Engineer: The target is the anti-sigma F factor antagonist from Clostridia, with this sequence: MALQLEKRDRSLIAFIDGELDHHCAASIRETLDSAYQQAQIKNLILDFSKLTFMDSSGIGVIIGRYKMVQAGKGKMLITGISANVLRLLTLSGIHKIIPIVNNVETALKTV

The starting design is a 93-residue minibinder: PPLSIEEVEEAVDEIDVDALDFDSAVRRYTQLIRGLGLPRFTATHAQDLRDYGEVVAEHLGPDELRRIKRFLIEKLRTFLARLRRRRERRRRR

Backbone model:
Amino acid sequence: MALQLEKRDRSLIAFIDGELDHHCAASIRETLDSAYQQAQIKNLILDFSKLTFMDSSGIGVIIGRYKMVQAGKGKMLITGISANVLRLLTLSGIHKIIPIVNNVETALKTV
Amino acid sequence: PPLSIEEVEEAVDEIDVDALDFDSAVRRYTQLIRGLGLPRFTATHAQDLRDYGEVVAEHLGPDELRRIKRFLIEKLRTFLARLRRRRERRRRR
């Protein structure tokens, strides 16, 4: 599992490659929280184009960051989903809570 | 001592999910994961699951909260099966 971060204006963009599960959730949580709180960041965009698996720890990471971003009055979006990831987000209900858009560029226009 | 994956799988199968409210289901989930003795499990993960229930209840309502409760227990089963397969591959090396 690899986590790659970019900053554009007031948006943090996180690319998650591989599995988001109990083995890595704490580390990803800590890295995202540290990066989100630096500078003038308001928004969080998660790119799942290379995500292959997620369990309840991963769902927890997403929801916890949603609450963090909402408390700062920012916007959170998810991008880069495959059919597998969409089914997972649908089953979890996240698709009804956090907007899903096609790609990072579209997400950046929305924030 | 840590519980085996099989002991936790058996405990999960005994959960009457419909009899538990969401908070109790999260507590049971957390208890079982901690019983495995996995490194890096934290109180932050348990809080994230409680937050998940709050967000679902607030935005989606009680029917979805009940469905998500069952969904979480099913995802726990999937995680345990993946752990078992990883253990089996390591033993064959």
């Amino acid at each position: 599992m690899a986590l790659q971060l970019e900053k554009r204006d007031r948006s943090l963009i996180a690319f998650i490659d591989g599995e988001l599960d109990h083995h890595c959730a704490a580390s990803i949580r800590e890295t995202l929280d540290s990066a989100y709180q630096q500078a003038q960041i308001k928004n969080l965009i998660l790119d799942f184009s290379k995500l292959t698996f997620m369990d309840s720890s991963g769902i927890g990471v997403i929801i916890g960051r949603y609450k963090m971003v909402q408390a700062g009055k920012g916007k959170m979006l998810i991008t880069g989903i495959s059919a597998n990831v969409l089914r997972l987000l649908t089953l979890s209900g996240i698709h009804k809570i956090i907007p899903i858009v096609n790609n990072v560029e579209t997400a950046l226009k929305t924030v | 001592p840590p519980l085996s994956i099989e002991e936790v799988e058996e405990a999960v199968d005994e959960i009457d999910v419909d009899a538990l409210d969401f908070d109790s289901a999260v507590r049971r989930y957390t208890q079982l994961i901690r019983g495995l003795g996995l490194p890096r499990f934290t109180a932050t993960h348990a809080q994230d699951l409680r937050d998940y229930g709050e967000v679902v209840a607030e935005h989606l309502g009680p029917d979805e909260l009940r469905r998500i409760k069952r969904f979480l227990i099913e995802k726990l089963r999937t995680f345990l099966a993946r752990l078992r397969r990883r253990r089996e591959r390591r033993r064959r090396r």

How does it sit?

Analyst: Mainly through its third and fourth helices. The binder's Tyr52 and Phe71 lie against a largely hydrophobic patch around the target's Ile59, Ile63, Leu91 and Ser92, while its Tyr29, Ile33 and Phe79 gather around the target's His22. Salt bridges join the binder's Asp48 to the target's Arg29 and Arg65, and its Arg82 and Arg86 to Glu19. All structures and binding effects here are computed, and only experiments could confirm them.

Engineer: Is changing the binder's Tyr52 to Leu and Arg82 to Phe a gain or a loss?

Analyst: A large predicted loss. Tyr52 touched the target's Ile59 and Ile63 and hydrogen-bonded to the Ser92 backbone, while Arg82 paired with Glu19. Neither replacement can make those polar bonds, but the variant has no reliable modelled placement, so its contacts can't assign blame.

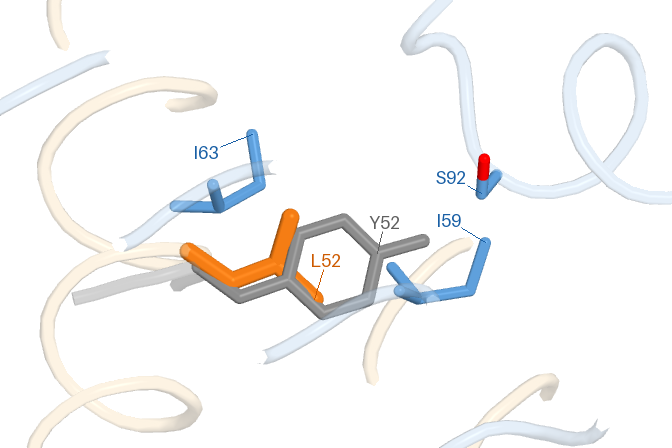
Tyr52 to Leu near the target's Ile59, Ile63 and Ser92, with the old side chain gray, the new one orange and target residues blue. Throughout, dashed lines are the polar contacts of just the one model drawn; some don't hold up in repeat predictions, and the text doesn't count them.

Engineer: Would Leu38 to Phe with Phe41 to Gly make a stronger or weaker candidate?

Analyst: Stronger, the predictions say. Both sit in a binder loop. Leu38 had no stable contact, whereas Phe38 meets the target's His22 and His23, plausible partners for an aromatic ring. Phe41 only grazed His22, and Gly41 grazes Ala26 and Arg29. The binder's Arg40 now reaches the target's Ala26 and Glu30, although contacts with Tyr66 disappear. The substitutions share the credit, and both carry forward.

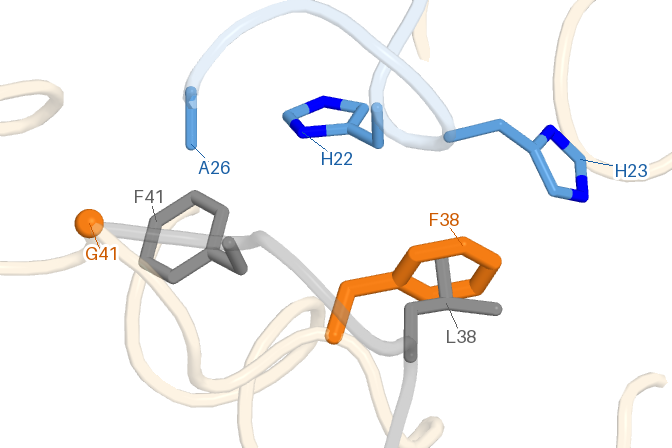
Leu38 to Phe and Phe41 to Gly near the target's His22, His23 and Ala26, with the old binder laid onto the new pose.

Engineer: Claim: Gly41 to Ile with Thr44 to Gln beats the best design so far. Agree or disagree?

Analyst: Disagree; it is expected to bind worse. Ile41 contacts the target's His22 and Ala26, and Gln44, on the third helix, touches Arg29 as threonine did. But the binder's Arg40 loses Ala26 and its salt bridge to Glu30, so added bulk may displace the loop.

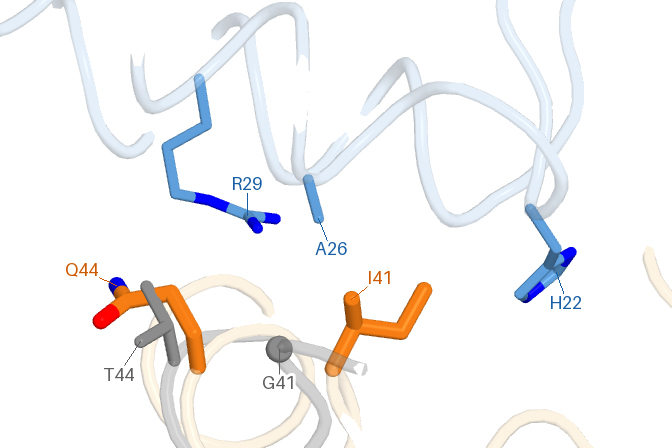
Gly41 to Ile and Thr44 to Gln near the target's His22, Ala26 and Arg29.

Engineer: Does Gly41 to Ala alone improve binding, or is it a liability?

Analyst: It's a predicted liability. Ala41 makes no lasting contact, and the binder's Arg40 again leaves the target's Ala26. Since even a methyl group costs something, I infer that the loop needs glycine's small size or backbone freedom.

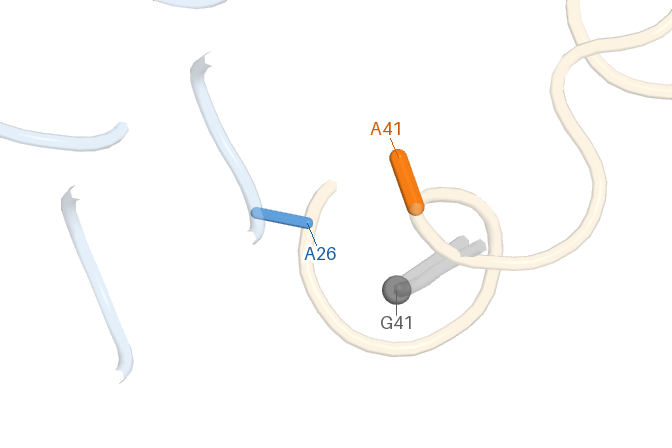
Gly41 to Ala near the target's Ala26.

Engineer: What's the verdict on Tyr29 to Lys with Phe79 to Leu?

Analyst: Unfavorable: weaker modelled binding. On the second helix, Lys29 keeps a hydrogen bond to the target's Ser56 but gives up tyrosine's bond to His22 and its packing against both. On the fourth, Phe79 spanned the target's Asp21, His22, His23 and Asp55, whereas leucine only brushes His22 and Asp55. Losing either ring could be responsible.

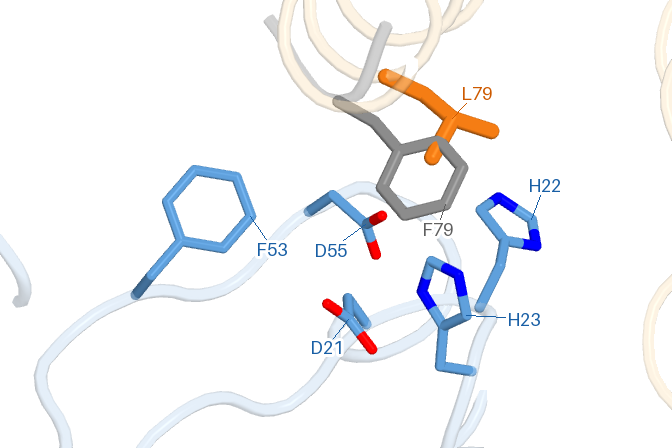
Phe79 to Leu near the target's Asp21, His22, His23, Phe53 and Asp55.

Engineer: Is His45 to Leu a gain or a loss, in your view?

Analyst: A gain, by the predictions, and it carries forward. This third-helix histidine touched the target's His22 and Ser57, and leucine keeps only Ser57. The contacts don't explain the improvement. Leucine's preference for helices, or its lower cost of burial, might contribute.

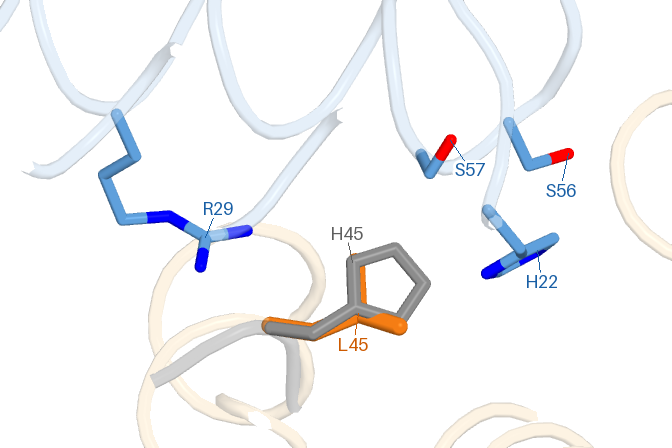
His45 to Leu near the target's His22, Arg29, Ser56 and Ser57.

Engineer: Would Asp51 to Glu with Leu83 to Met be stronger or weaker?

Analyst: Weaker, as modelled. Glu51, on the third helix, still touches the target's Lys67 but loses aspartate's salt bridge to it. Position 83 only skims the target's His23 either way. The longer acid may place its charge less well, though I can't separate the substitutions.

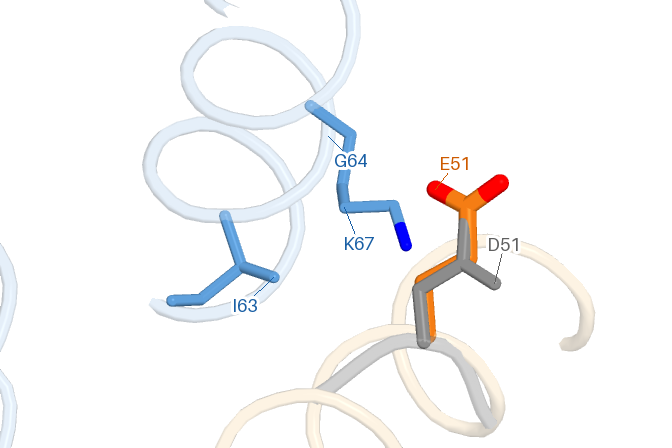
Asp51 to Glu near the target's Ile63, Gly64 and Lys67.

Engineer: Suppose I claim that Asp48 to Glu with Leu60 to Glu gives a better binder. Do you agree?

Analyst: Agreed, it is predicted to bind better. Both lie on the third helix. Glu48 keeps the salt bridges to the target's Arg29 and Arg65 and the contact with Gly60, and adds packing against Arg29 and Gly64. Glu60 leaves the target's Gly93 but stays against Lys96, where a negative charge should suit, although no salt bridge appears. Either could help, and both join the best design so far.

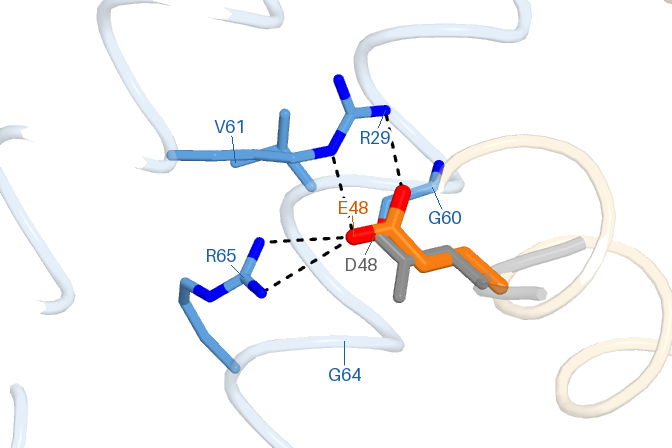
Asp48 to Glu near the target's Arg29, Gly60, Val61, Gly64 and Arg65.

Engineer: Does Tyr52 to Leu with Val55 to Ile help or hurt?

Analyst: Neither; it computes as neutral, so it isn't kept. Leu52 retains the target's Ile63 and Ser92 but loses Ile59 and the backbone hydrogen bond. A helical turn away, Ile55 adds the target's Tyr66 to valine's contact with Ile97. That might compensate, or Tyr52 may simply be replaceable here.

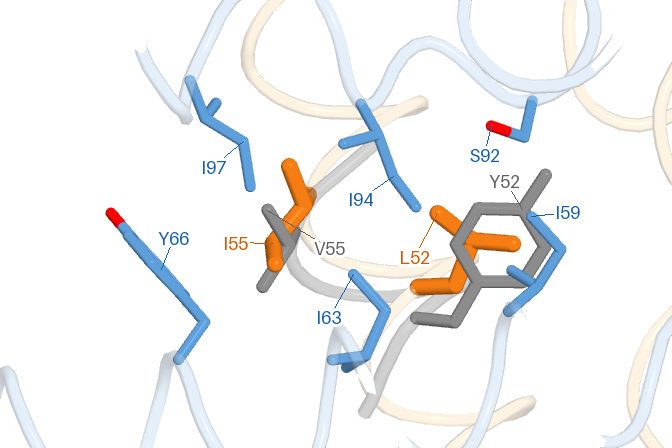
Tyr52 to Leu and Val55 to Ile near the target's Ile59, Ile63, Tyr66, Ser92 and Ile97.

Engineer: And the verdict on Ile33 to Val with Val55 to Ile?

Analyst: Indifferent: no real predicted change. Val33, on the second helix, still meets the target's His22. Ile55 reaches Ile63 and Tyr66 as well as Ile97, but the binder's His59 loses Ile97. Broader contact at one position need not improve the whole interface.

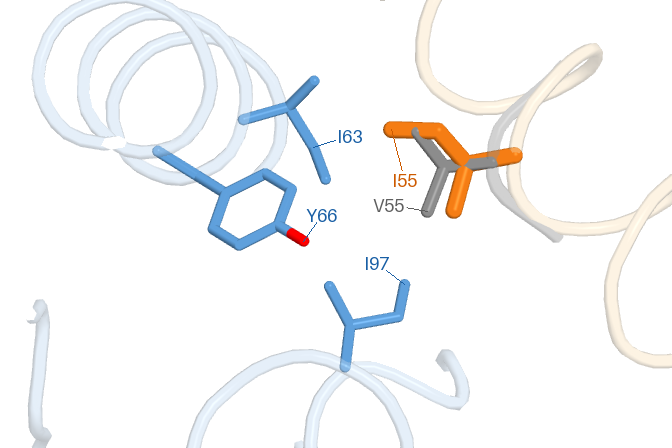
Val55 to Ile near the target's Ile63, Tyr66 and Ile97.

Engineer: Is Ile33 to Val with Lys75 to Gln a gain or a loss?

Analyst: Seemingly a wash in the predictions. Val33 again holds the target's His22. On the fourth helix, Lys75 rested against the target's Asp55 and Leu88, whereas glutamine's amide hydrogen-bonds to the Met54 backbone. The binder's Leu72 also leaves Ser56, so gains and losses may cancel.

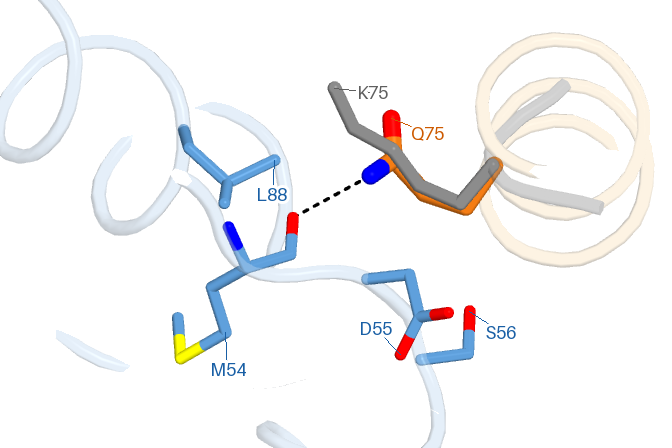
Lys75 to Gln near the target's Met54, Asp55, Ser56 and Leu88.

Engineer: Would Thr42 to Ala with Phe79 to Leu be a stronger or weaker candidate?

Analyst: Weaker, the modelling suggests. Position 42, early in the third helix, has no persistent contact as either residue. Leu79 keeps the target's His22 but loses Asp21, His23 and Asp55. That makes the missing ring the likelier cause, though Thr42 could matter to the binder's fold.

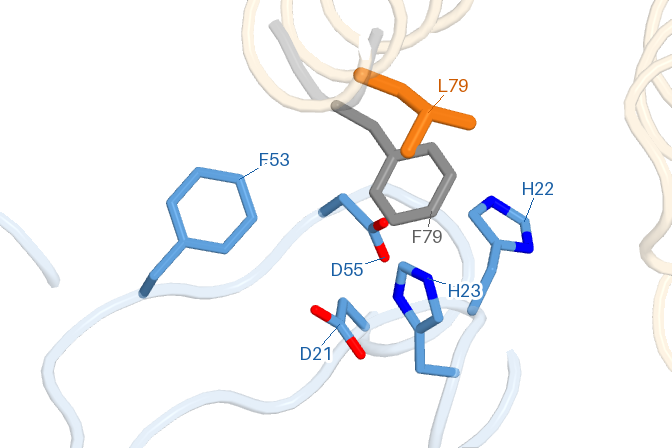
Phe79 to Leu near the target's Asp21, His22, His23, Phe53 and Asp55.

Engineer: Claim: Tyr52 to Leu with Phe79 to Leu binds better. Agree or disagree?

Analyst: Disagree; predicted binding is worse. Of tyrosine's target partners, Leu52 keeps only Ile63, and Leu79 hardly reaches His22. The binder's Tyr29 also stops packing against His22 and Ser56. Leu52 was tolerated beside Ile55, while every Leu79 variant has fallen behind, so I suspect position 79 more.

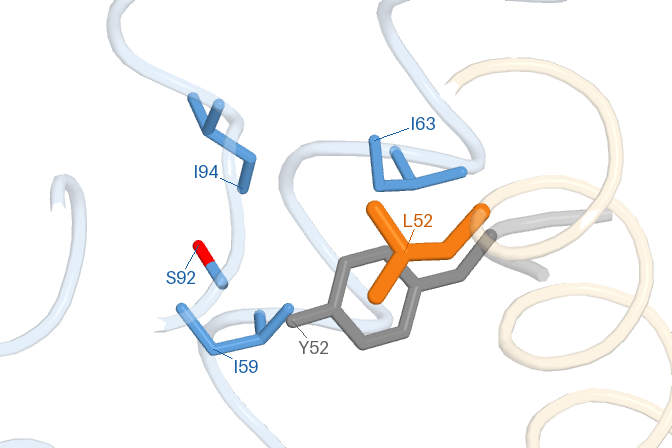
Tyr52 to Leu near the target's Ile59, Ile63, Ser92 and Ile94.

Engineer: Is Lys75 to Gln by itself an improvement or a liability?

Analyst: Neither; its expected effect is neutral. Glutamine again trades the target's Asp55 and Leu88 for the Met54 backbone bond, and the binder's Leu72 again leaves Ser56. The positive charge appears dispensable. Since the result was similar with Val33 present, that substitution looks roughly neutral too.

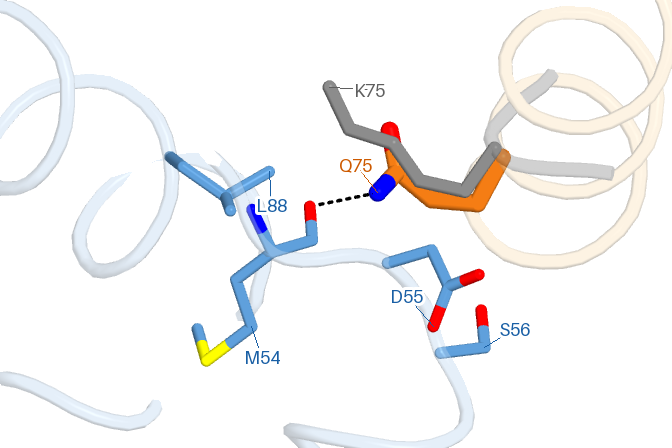
Lys75 to Gln near the target's Met54, Asp55, Ser56 and Leu88.

Engineer: What's the verdict on Gly41 to Phe with Arg67 to Val?

Analyst: Unfavorable: weaker computed binding. Phe41 gains the target's Ala26 and Glu30, but Val67, on the fourth helix, can't make arginine's hydrogen bond to the Leu91 backbone and has no stable contact. Both the lost bond and the loop's apparent preference for glycine could account for it.

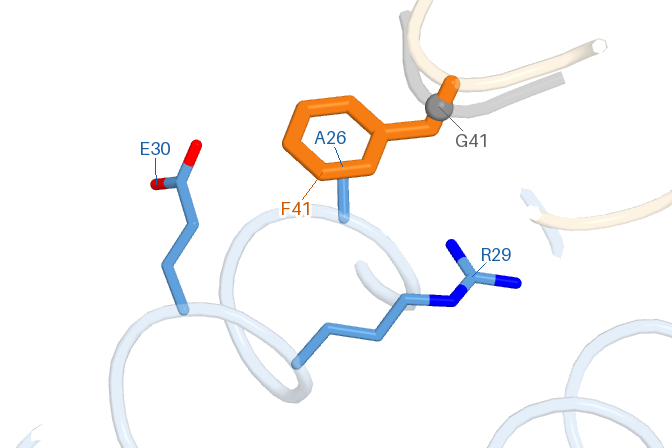
Gly41 to Phe near the target's Ala26, Arg29 and Glu30.

Engineer: Is Val55 to Leu with Arg82 to Gln a gain or a loss?

Analyst: Neither; a predicted wash. Leu55 covers the target's Ile63, Tyr66 and Ile97, much as isoleucine did. Gln82 replaces the Glu19 salt bridge with hydrogen bonds to the target's Glu19 and Asp21, and stays against Phe53. A neutral hydrogen-bond donor may be enough there, something the earlier phenylalanine couldn't supply.

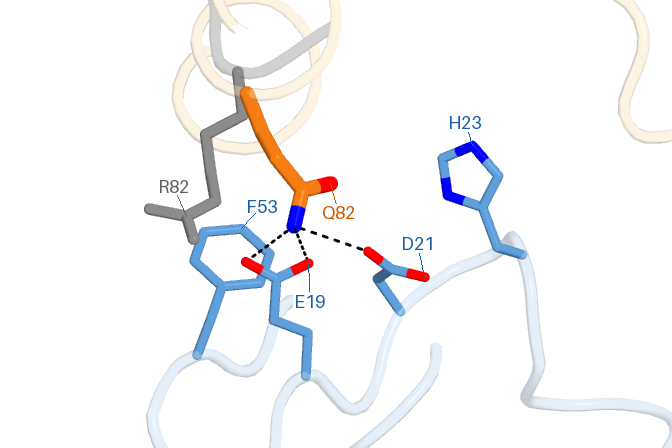
Arg82 to Gln near the target's Glu19, Asp21, His23 and Phe53.

Engineer: Would Val56 to Thr with Phe79 to Tyr be stronger or weaker?

Analyst: Weaker, by prediction. Position 56, on the third helix, has only marginal target contact either way. Tyr79 keeps the target's His22 and Asp55 and gains Ser57, but loses Asp21 and His23, while the binder's Phe38 loses His22. The hydroxyl may shift the ring, though a polar Thr56 could also disturb the binder's own packing.

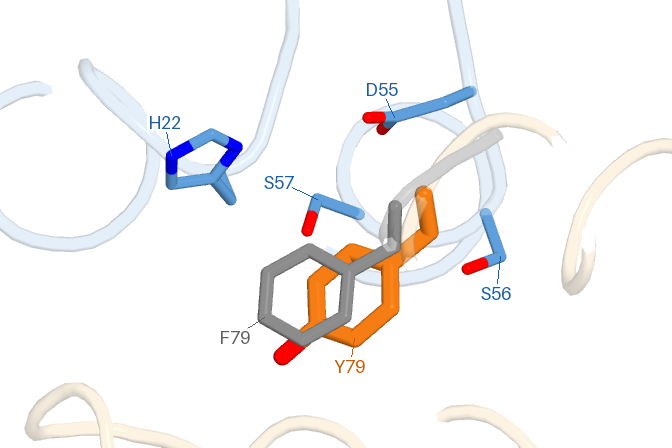
Phe79 to Tyr near the target's His22, Asp55, Ser56 and Ser57, with the old binder laid onto the new pose.

Engineer: Which design comes out best overall?

Analyst: The one carrying Leu38 to Phe, Phe41 to Gly, His45 to Leu, Asp48 to Glu and Leu60 to Glu. It is predicted to bind far better than the starting design, with a confidently modelled interface. Its sequence is: PPLSIEEVEEAVDEIDVDALDFDSAVRRYTQLIRGLGFPRGTATLAQELRDYGEVVAEHEGPDELRRIKRFLIEKLRTFLARLRRRRERRRRR

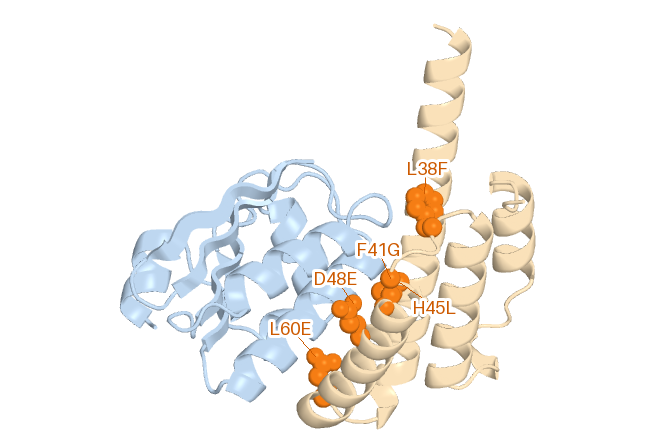
The final complex, with the target pale blue, the binder pale orange and side chains that differ from the start as orange spheres.

Engineer: So what does this target want from a binder?

Analyst: The predictions favor aromatic rings around the target's His22, supplied by Tyr29, Phe38 and Phe79, with glycine at loop position 41 and leucine at 45. They favor acids, Glu48 and Glu60, facing the target's Arg29, Arg65 and Lys96, and hydrogen-bond donors at 82 and 86 facing its Glu19 and Asp21. The binder's Tyr52 and Phe71 cover the hydrophobic patch, with Arg67 bonding to the Leu91 backbone. Many of these preferences rest on paired substitutions or on contacts alone.

There is latitude for valine at 33, larger aliphatic residues at 55 and glutamine at 75 or 82, without a predicted gain. The clearest things to avoid are a side chain at 41 and replacing Phe79. Lys29, Glu51, Val67 and the combination of Leu52 with Phe82 also warrant caution.